The target was a bacterial pyridoxamine 5'-phosphate oxidase N-terminal domain-containing protein: MAPGWAWIEKELWCATYEATDKVAQLRKVPYAEYCFCNKDGLHVRIAGGCTISSDNADKLRLYEANAGLKDHIDDPALPEYVVIRLKPESIRLMNPPDLAYQNIKPE

The starting binder was a nanobody: QVQLVESGGGLVQPRGSLRLSCAASGFIEEYIVVSWYRQAPGKEREMVSTIFIIDDSTNYSDSVKGRFTISRDNAKNTVYLHMNSLKPEDTAVYYCNAFSPDDDPWGQGTQVTVSS

Modelled complex:
């Protein structure tokens, strides 16, 4: 299943947990780059400034937009569940004709 | 799920022009990028051009830069590839792709043949 992402209002929204190294890092430096790979080997790098939202309206909106989240989060109001909202400043497409493919696949 | 349908391919003489269309069954604004790819016989599929939905900025492969132009018409949910100064090495099946983290549909392709 897809990770906990959705494209909402021209932003990349990602479900995560407050008590993670990723969130701690983003609270210090609110900028990230994410890499997505489709089934056909297209690699998309999306980078930009981030905010971390604990707003229940945002959390519910992402929860409804990504059906796979229901397999991992029973209650979208849980305080440990937070949303990273990335506003794209850079979007790059990469064609991985060889071994570089493995270094940019998102987790 | 959005469906993509390419059209506008055909047989053209060298230095000729064609306009390809990629019509979407849904809103293209729900995607991050829309791209044209092509695949010639016996070759791997390669990216030709991309339009970034967030700001309409565009990107081109070196092989087509200055000859091809990507554009879109949101009212028609359609992305275009304007191909000028066509060469025999542009002969390929051209595919439209739209990408988001949730969905990455492809069209069925349209054949472009530039006579040698």
């Amino acid at each position: 299943m897809a990770p906990g992402w959705a494209w909402i209002e021209k932003e990349l929204w990602c479900a995560t947990y407050e008590a993670t190294d990723k969130v701690a890092q983003l609270r210090k430096v609110p900028y990230a780059e994410y890499c997505f790979c489709n089934k056909d080997g297209l690699h998309v790098r999306i980078a930009g400034g981030c905010t971390i939202s604990s707003d229940n309206a945002d959390k519910l909106r992402l929860y409804e937009a990504n059906a796979g989240l229901k397999d991992h989060i029973d209650d979208p109001a849980l305080p440990e569940y937070v949303v990273i909202r990335l506003k794209p400043e850079s979007i790059r497409l990469m064609n991985p004709p060889d071994l570089a493919y493995q270094n940019i696949k998102p987790e | 799920q959005v469906q993509l349908v390419e059209s506008g391919g055909g047989l053209v003489q060298p230095r000729g022009s064609l306009r390809l269309s990629c019509a979407a069954s849904g809103f293209i604004e729900e995607y991050i990028v829309v791209s044209w790819y092509r695949q010639a016989p016996g070759k791997e599929r390669e990216m030709v051009s991309t339009i970034f939905i967030i700001d309409d900025s565009t990107n081109y492969s070196d092989s087509v830069k200055g000859r091809f132009t990507i554009s879109r018409d949101n009212a028609k949910n359609t992305v275009y590839l304007h191909m000028n100064s066509l060469k025999p090495e542009d002969t390929a099946v051209y595919y439209c792709n739209a990408f988001s983290p949730d969905d990455d549909p492809w069209g069925q392709g349209t054949q472009v043949t530039v006579s040698s």

The site centered on nonpolar target strand residues, including W5, W7, L12, F36, L42, V44, I91 and L93, with N38 and D40 forming a polar edge. All three CDR loops touched it, and framework R45 formed a salt bridge with target D40. Residues are numbered sequentially along each chain, not by an antibody scheme. All structures and binding changes were computed, with no laboratory measurement. Each design was built on, and compared with, the best so far, called the incumbent.

## Design 1: P101W + D102M

In CDR3, P101 lay against target W5, L12 and F36, while D102 hydrogen-bonded to the backbone of target W7. Predicted affinity decreased. W101 reached target A6 and W7 as well, but M102 found no lasting partner, and binder M47 and T50 left target L93. The extra bulk may have unseated the nanobody.

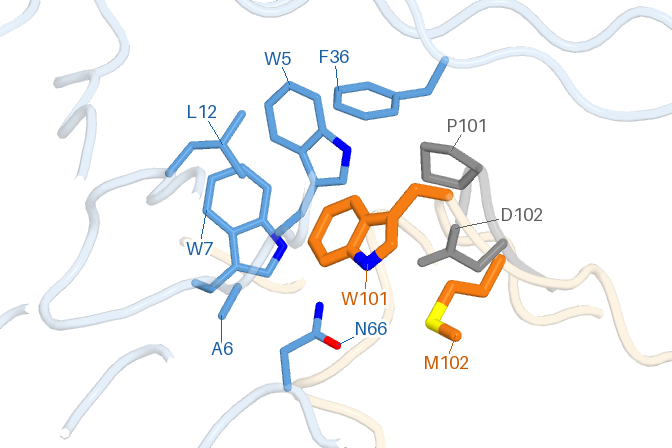
P101W + D102M near target W5, W7 and F36, with the old binder overlaid on the new pose (old side chains gray, new orange, target blue). The close-ups each come from a single predicted structure, whose polar contacts are dashed; the text goes by what most predictions agree on, which may be fewer bonds.

## Design 2: P101W + D102F + D104E

The same two CDR3 positions changed along with D104, which hydrogen-bonded to target N38 and lay near the like-charged target D40. Predicted binding was sharply reduced. No reliable binding geometry emerged, so contacts could not explain the loss, although two large rings might have crowded the loop.

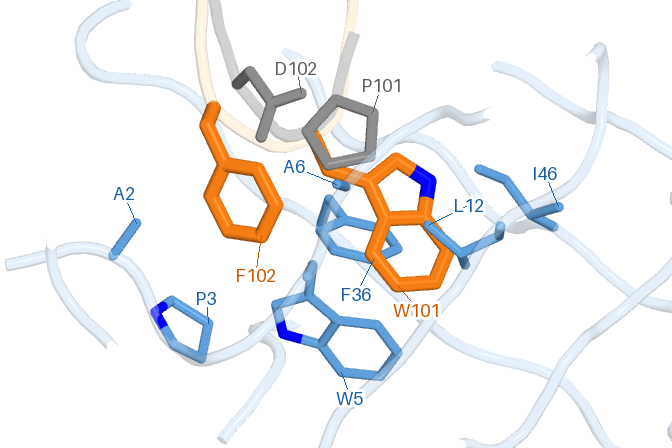
P101W + D102F overlaid on the earlier pose, near target W5, L12 and F36.

## Design 3: E30F + I32F + F99W

In CDR1, E30 grazed target W7 and I32 contacted target W7 and I91; in CDR3, F99 rested on target F36, L42 and V44. The replacements were predicted to diminish binding greatly. The complex could not be modelled with confidence, leaving overfilling of the nonpolar surface as only a conjecture.

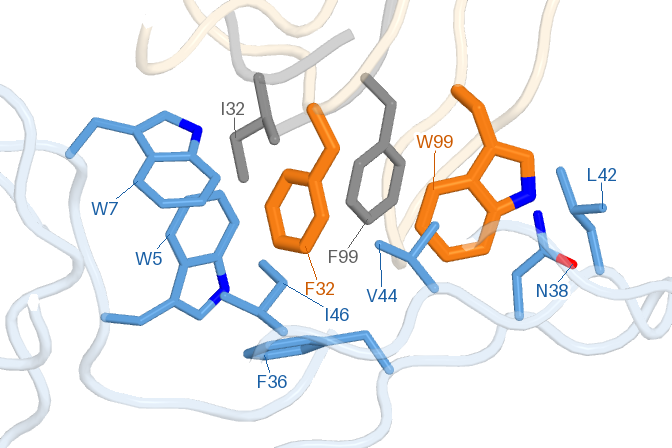
F99W + I32F near target W7, F36 and V44.

## Design 4: E29I + F52G

E29 in CDR1 had no persistent partner, whereas F52 in CDR2 leaned on target I91. Predicted affinity decreased steeply, and the nanobody's placement became uncertain. Glycine has no side chain to cover I91, a plausible cost that could not be separated from E29I.

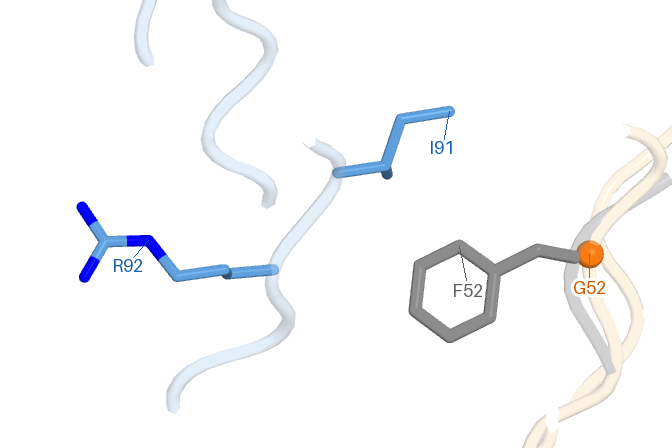
F52G overlaid on the earlier pose, beside target I91 and R92.

## Design 5: I54R + F99N + D102N

I54 in CDR2 touched target P88 and I91, F99 covered the patch around target F36, and D102 bonded to the target W7 backbone. Predicted binding was greatly reduced, again without a dependable model. Two hydrophobic side chains had become polar, probably a poor match for their nonpolar partners.

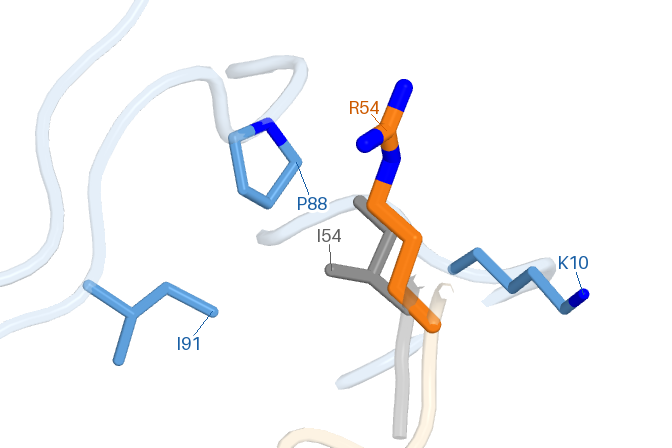
I54R overlaid on the earlier pose, near target K10, P88 and I91.

## Design 6: F52L + F99L + D102Q

These replacements altered the contacts of F52 with target I91, F99 with target F36, L42 and V44, and D102 with the target W7 backbone. Together they were predicted to boost binding, and all three were carried forward.

L52 spread across target I91, L93 and I104. L99 kept target F36 and V44, trading L42 for C37 and N38, while Q102 met target N66. Framework Y37 gained a hydrogen bond to target N38, although W106 lost its bond to target D40. The smaller leucines may have let the surfaces settle together while preserving hydrophobic contact.

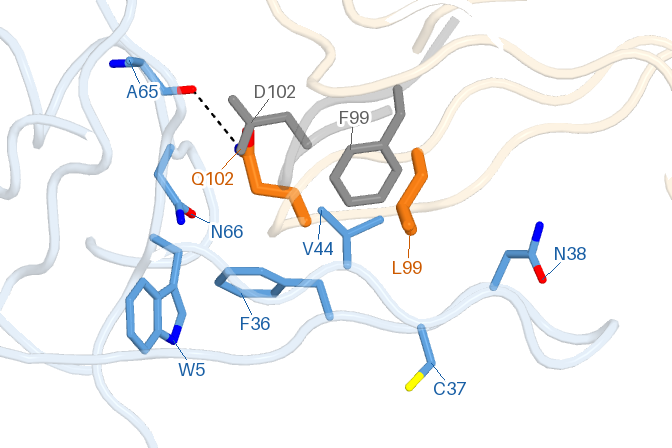
F99L + D102Q near target F36, N38, V44 and N66.

## Design 7: E29D + Q102S

Binder E29 brushed target W7, and binder Q102 rested on target N66. Predicted binding was essentially unchanged, so design 6 remained the incumbent. D29 still only skimmed W7, and S102 lightly touched target W5 and N66, suggesting that the glutamine's packing contributed little.

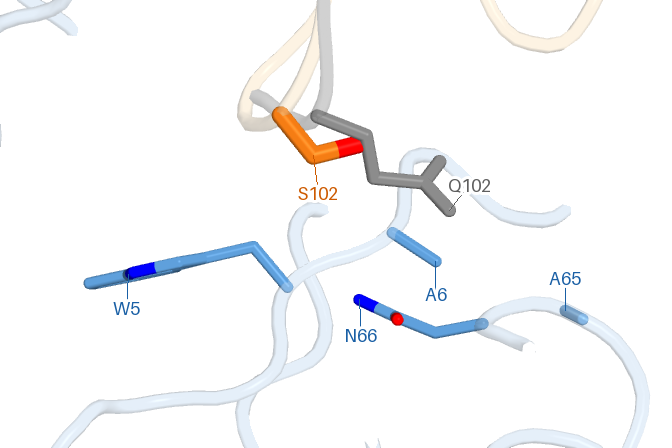
Q102S near target W5 and N66.

## Design 8: D55N + L99M

D55 in CDR2 made glancing contact with target I104, K105 and P106, while L99 sat on target F36, C37, N38 and V44. Predicted affinity stayed about level, and neither replacement was kept. N55 hydrogen-bonded to the target K105 backbone, and M99 added target L42 to leucine's contacts. Methionine, nonpolar and flexible, appeared to be a workable substitute.

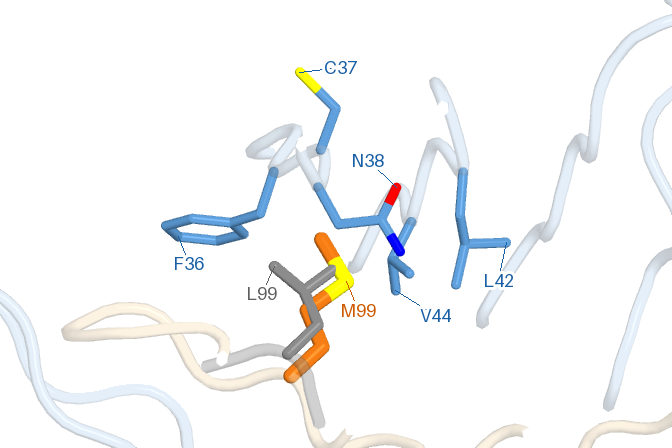
L99M near target F36, L42 and V44.

## Design 9: L52M + S57F + P101L

In CDR2, L52 contacted target I91, L93 and I104, and S57 grazed the last of these; P101 lay on target W5, L12 and F36. The combination was predicted to diminish binding. F57 settled against target I104 and L101 added target A6, but M52 lost target L93 and binder I54 left target P106. Larger side chains may have shifted CDR2 unfavorably or cost CDR3 the rigidity of proline.

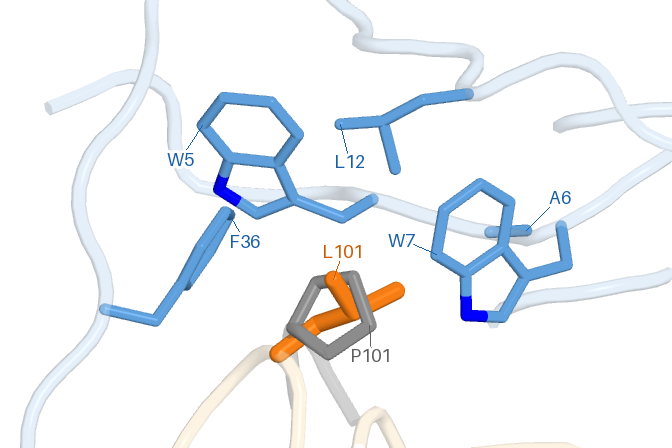
P101L near target W5, A6, L12 and F36.

## Design 10: Y31F + L99N + D104E

Y31 in CDR1 brushed target W7, L99 covered the target F36 patch, and D104 touched target N38 while hydrogen-bonding to the target K39 backbone. Predicted affinity decreased. F31 behaved like the tyrosine, but N99 retained only faint contact with target N38 and L42, and E104 lost the hydrogen bond. Either the uncovered patch or the missing bond could have been responsible.

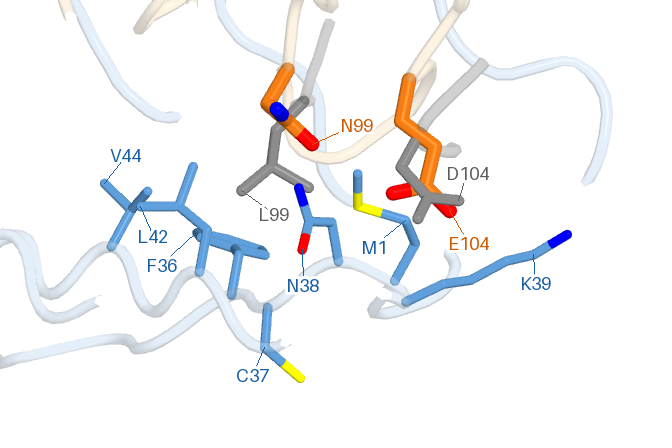
L99N + D104E near target F36, N38, K39 and L42.

## Design 11: E29R + D104V

E29 lay at the fringe of target W7, and D104 engaged target N38 and K39. Predicted binding was reduced. R29 formed a main-chain hydrogen bond with W7, and binder F27 and E30 reached target A67. However, valine could not reproduce aspartate's bond to the K39 backbone, and binder I32, I54 and P101 each lost a partner. These losses apparently outweighed the CDR1 gains.

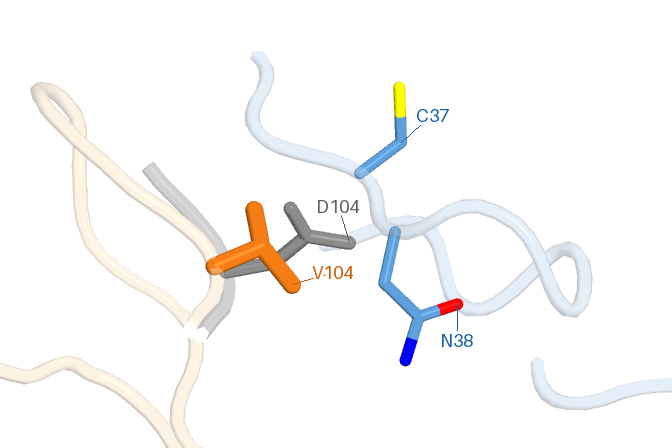
D104V beside target C37 and N38, with the old binder overlaid on the new pose.

## Design 12: E29A + D55S + N97H

E29 skimmed target W7, D55 skimmed target I104 to P106, and N97 at the base of CDR3 hydrogen-bonded to target N38. Predicted affinity decreased markedly. A29 remained peripheral and S55 touched target E107. H97 met N38 without bonding, and binder D104 lost both target N38 and K39, suggesting that the larger ring had disrupted this polar cluster.

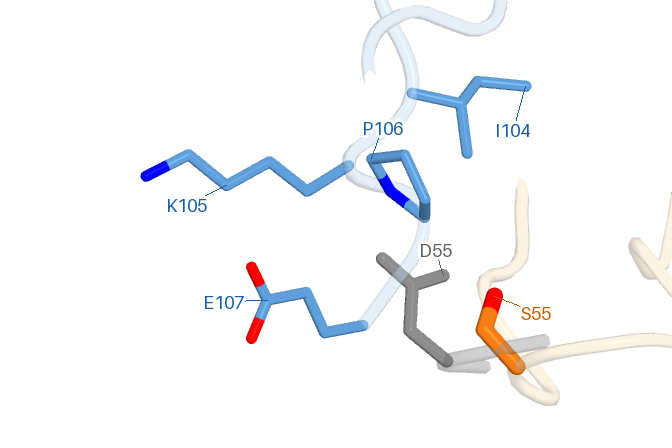
D55S near target I104, K105, P106 and E107.

## Design 13: P101W + Q102W

P101 sat on target W5, L12 and F36, with binder Q102 against target N66. The two tryptophans were predicted to diminish binding. W101 gained target A6 but lost L12, and W102 lay on target P3 instead of N66. Every design that replaced P101 had fared worse, consistent with a need for its compact ring, though none changed it alone.

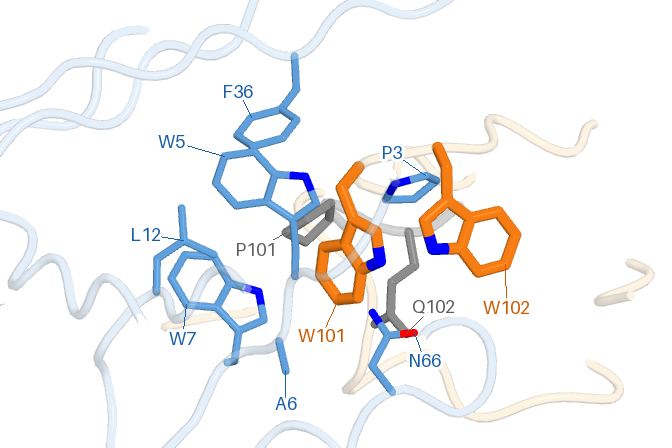
P101W + Q102W near target P3, W5, L12 and F36.

## Design 14: I53G + Q102E

I53 in CDR2 had no stable target contact, and binder Q102 touched target N66. Predicted binding was improved, and this design became the incumbent.

E102 hydrogen-bonded to target N66 and the target W5 backbone, and also lay against W5. G53 just reached target K10, and binder V33 gained target V44. Glutamate seemed to combine glutamine's reach with a stronger hydrogen-bond acceptor, although glycine may also have helped by freeing CDR2.

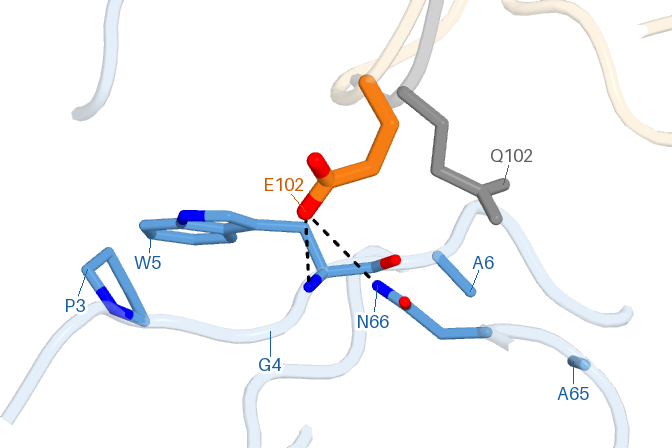
Q102E near target W5 and N66.

## Design 15: E29S + L52V + S57G

E29 grazed target W7, L52 covered target I91, L93 and I104, and S57 lightly touched target I104. Predicted affinity increased, and all three replacements joined the incumbent.

The nanobody shifted on the target. V52 nestled among target W7, V44, I46 and I91, while G57 only skimmed target I91 and I104. S29 formed a main-chain hydrogen bond with target W7, and binder E30 bonded to the target A67 backbone. Smaller side chains probably permitted this new seating, with valine still supplying a hydrophobic contact. The main-chain bond alone seemed insufficient, since R29 had also made it.

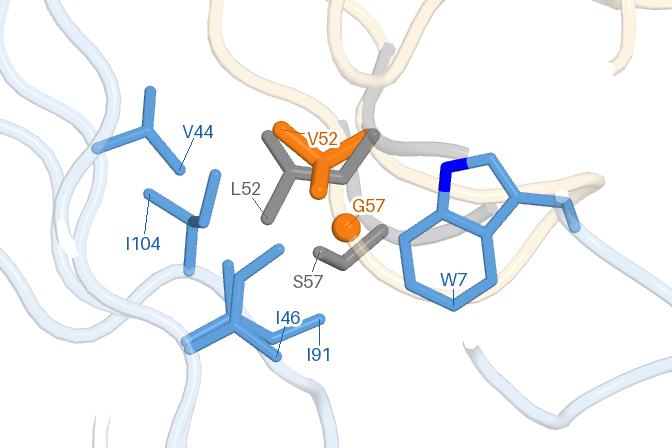
L52V + S57G near target W7, V44, I46 and I91, with the old binder overlaid on the new pose.

## Design 16: F27W + G57R + L99Q

F27 in CDR1 touched target A67, G57 lay close to target I91 and I104, and L99 contacted target F36, C37 and N38. The set was predicted to diminish binding severely. W27 kept A67 and R57 stretched over target I91 and I104 to P106, but Q99 lost F36. A charge against two isoleucines and an amide at the hydrophobic patch were both likely liabilities.

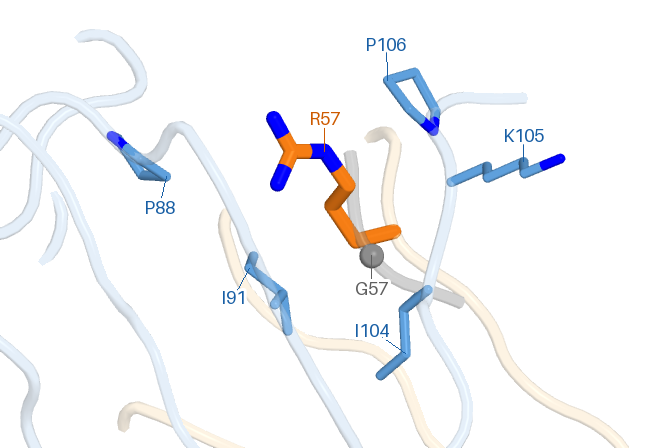
G57R near target I91, I104, K105 and P106.

## Design 17: S29Y + G53Q + D55W

S29 held its main-chain bond to target W7, G53 brushed the same residue, and D55 now formed a salt bridge with target K10. Predicted binding was strongly reduced.

The nanobody moved again. W55 spread over target P88 to I91 and I104 to P106, but the salt bridge disappeared, Y29 lost its bond, and Q53 had no regular partner. Binder E30 also left target N66 and A67. The broad tryptophan contact apparently could not repay the lost polar anchors.

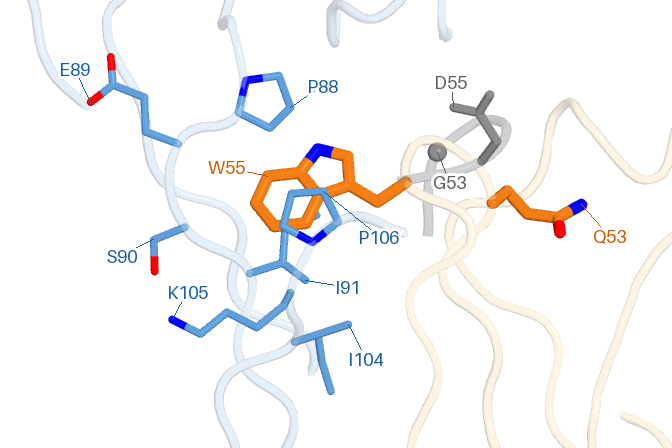
D55W + G53Q near target P88, I91, I104 and P106.

## Design 18: F27Y + N59W

F27 rested on target A67, and N59 in CDR2 on target L93 and I104. Predicted binding was effectively unchanged, and the incumbent stood. W59 kept both partners and hydrogen-bonded to target Q102, while Y27 only grazed target E64 and A65. Either both positions were tolerant, or a gain offset a loss.

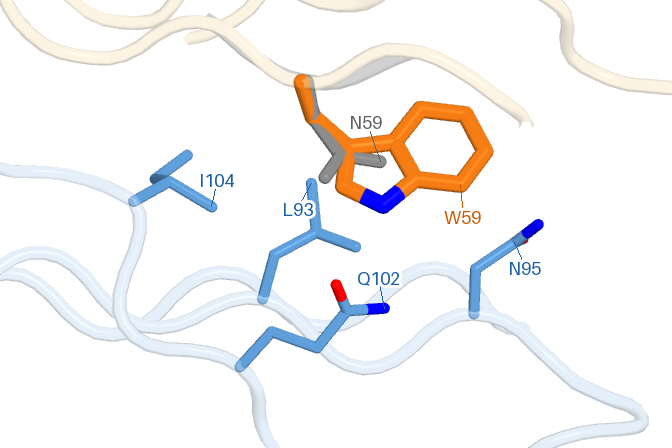
N59W near target L93, Q102 and I104.

## The resulting binder

Design 15 was the best overall, with a confidently modelled interface and predicted binding greatly improved over the start. It carried E29S + F52V + I53G + S57G + F99L + D102E: QVQLVESGGGLVQPRGSLRLSCAASGFISEYIVVSWYRQAPGKEREMVSTIVGIDDGTNYSDSVKGRFTISRDNAKNTVYLHMNSLKPEDTAVYYCNALSPEDDPWGQGTQVTVSS

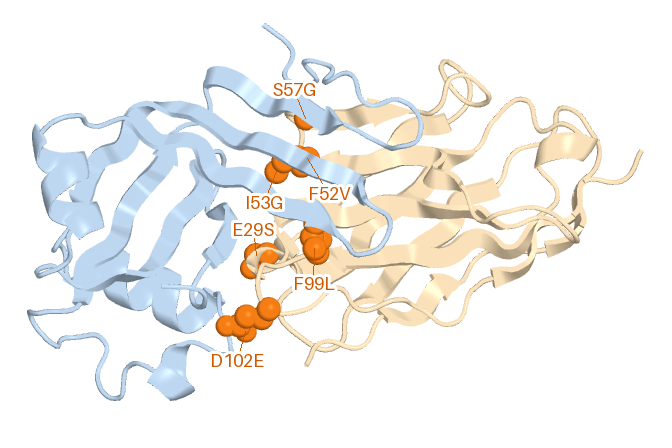
The final complex, with the target pale blue, the binder pale orange and side chains differing from the start as orange spheres.

## What the predictions favored

The predictions favored compact hydrophobic side chains at the center: binder I32 and P101 against target W5 and F36, V52 among target W7, V44, I46 and I91, and leucine or methionine at binder position 99 over target F36. Small residues at binder positions 29, 53 and 57 accompanied the best fit.

Around this core, they favored CDR1 hydrogen bonds to target W7 and A67, and salt bridges from binder D55, D104 and R45 to target K10, K39 and D40, respectively. Binder Y37 and N97 were best left as partners for target N38. Glutamate suited binder position 102, though in the final model it only rested on target P3, so its earlier hydrogen bonds may not have been essential.

The changes to avoid were polar residues at binder position 99, bulk at 57 or 101, complete removal of the side chain at 52, and replacement of D104. Because replacements always came in groups, these preferences remained inferences, but added contact from large side chains repeatedly failed to increase predicted affinity.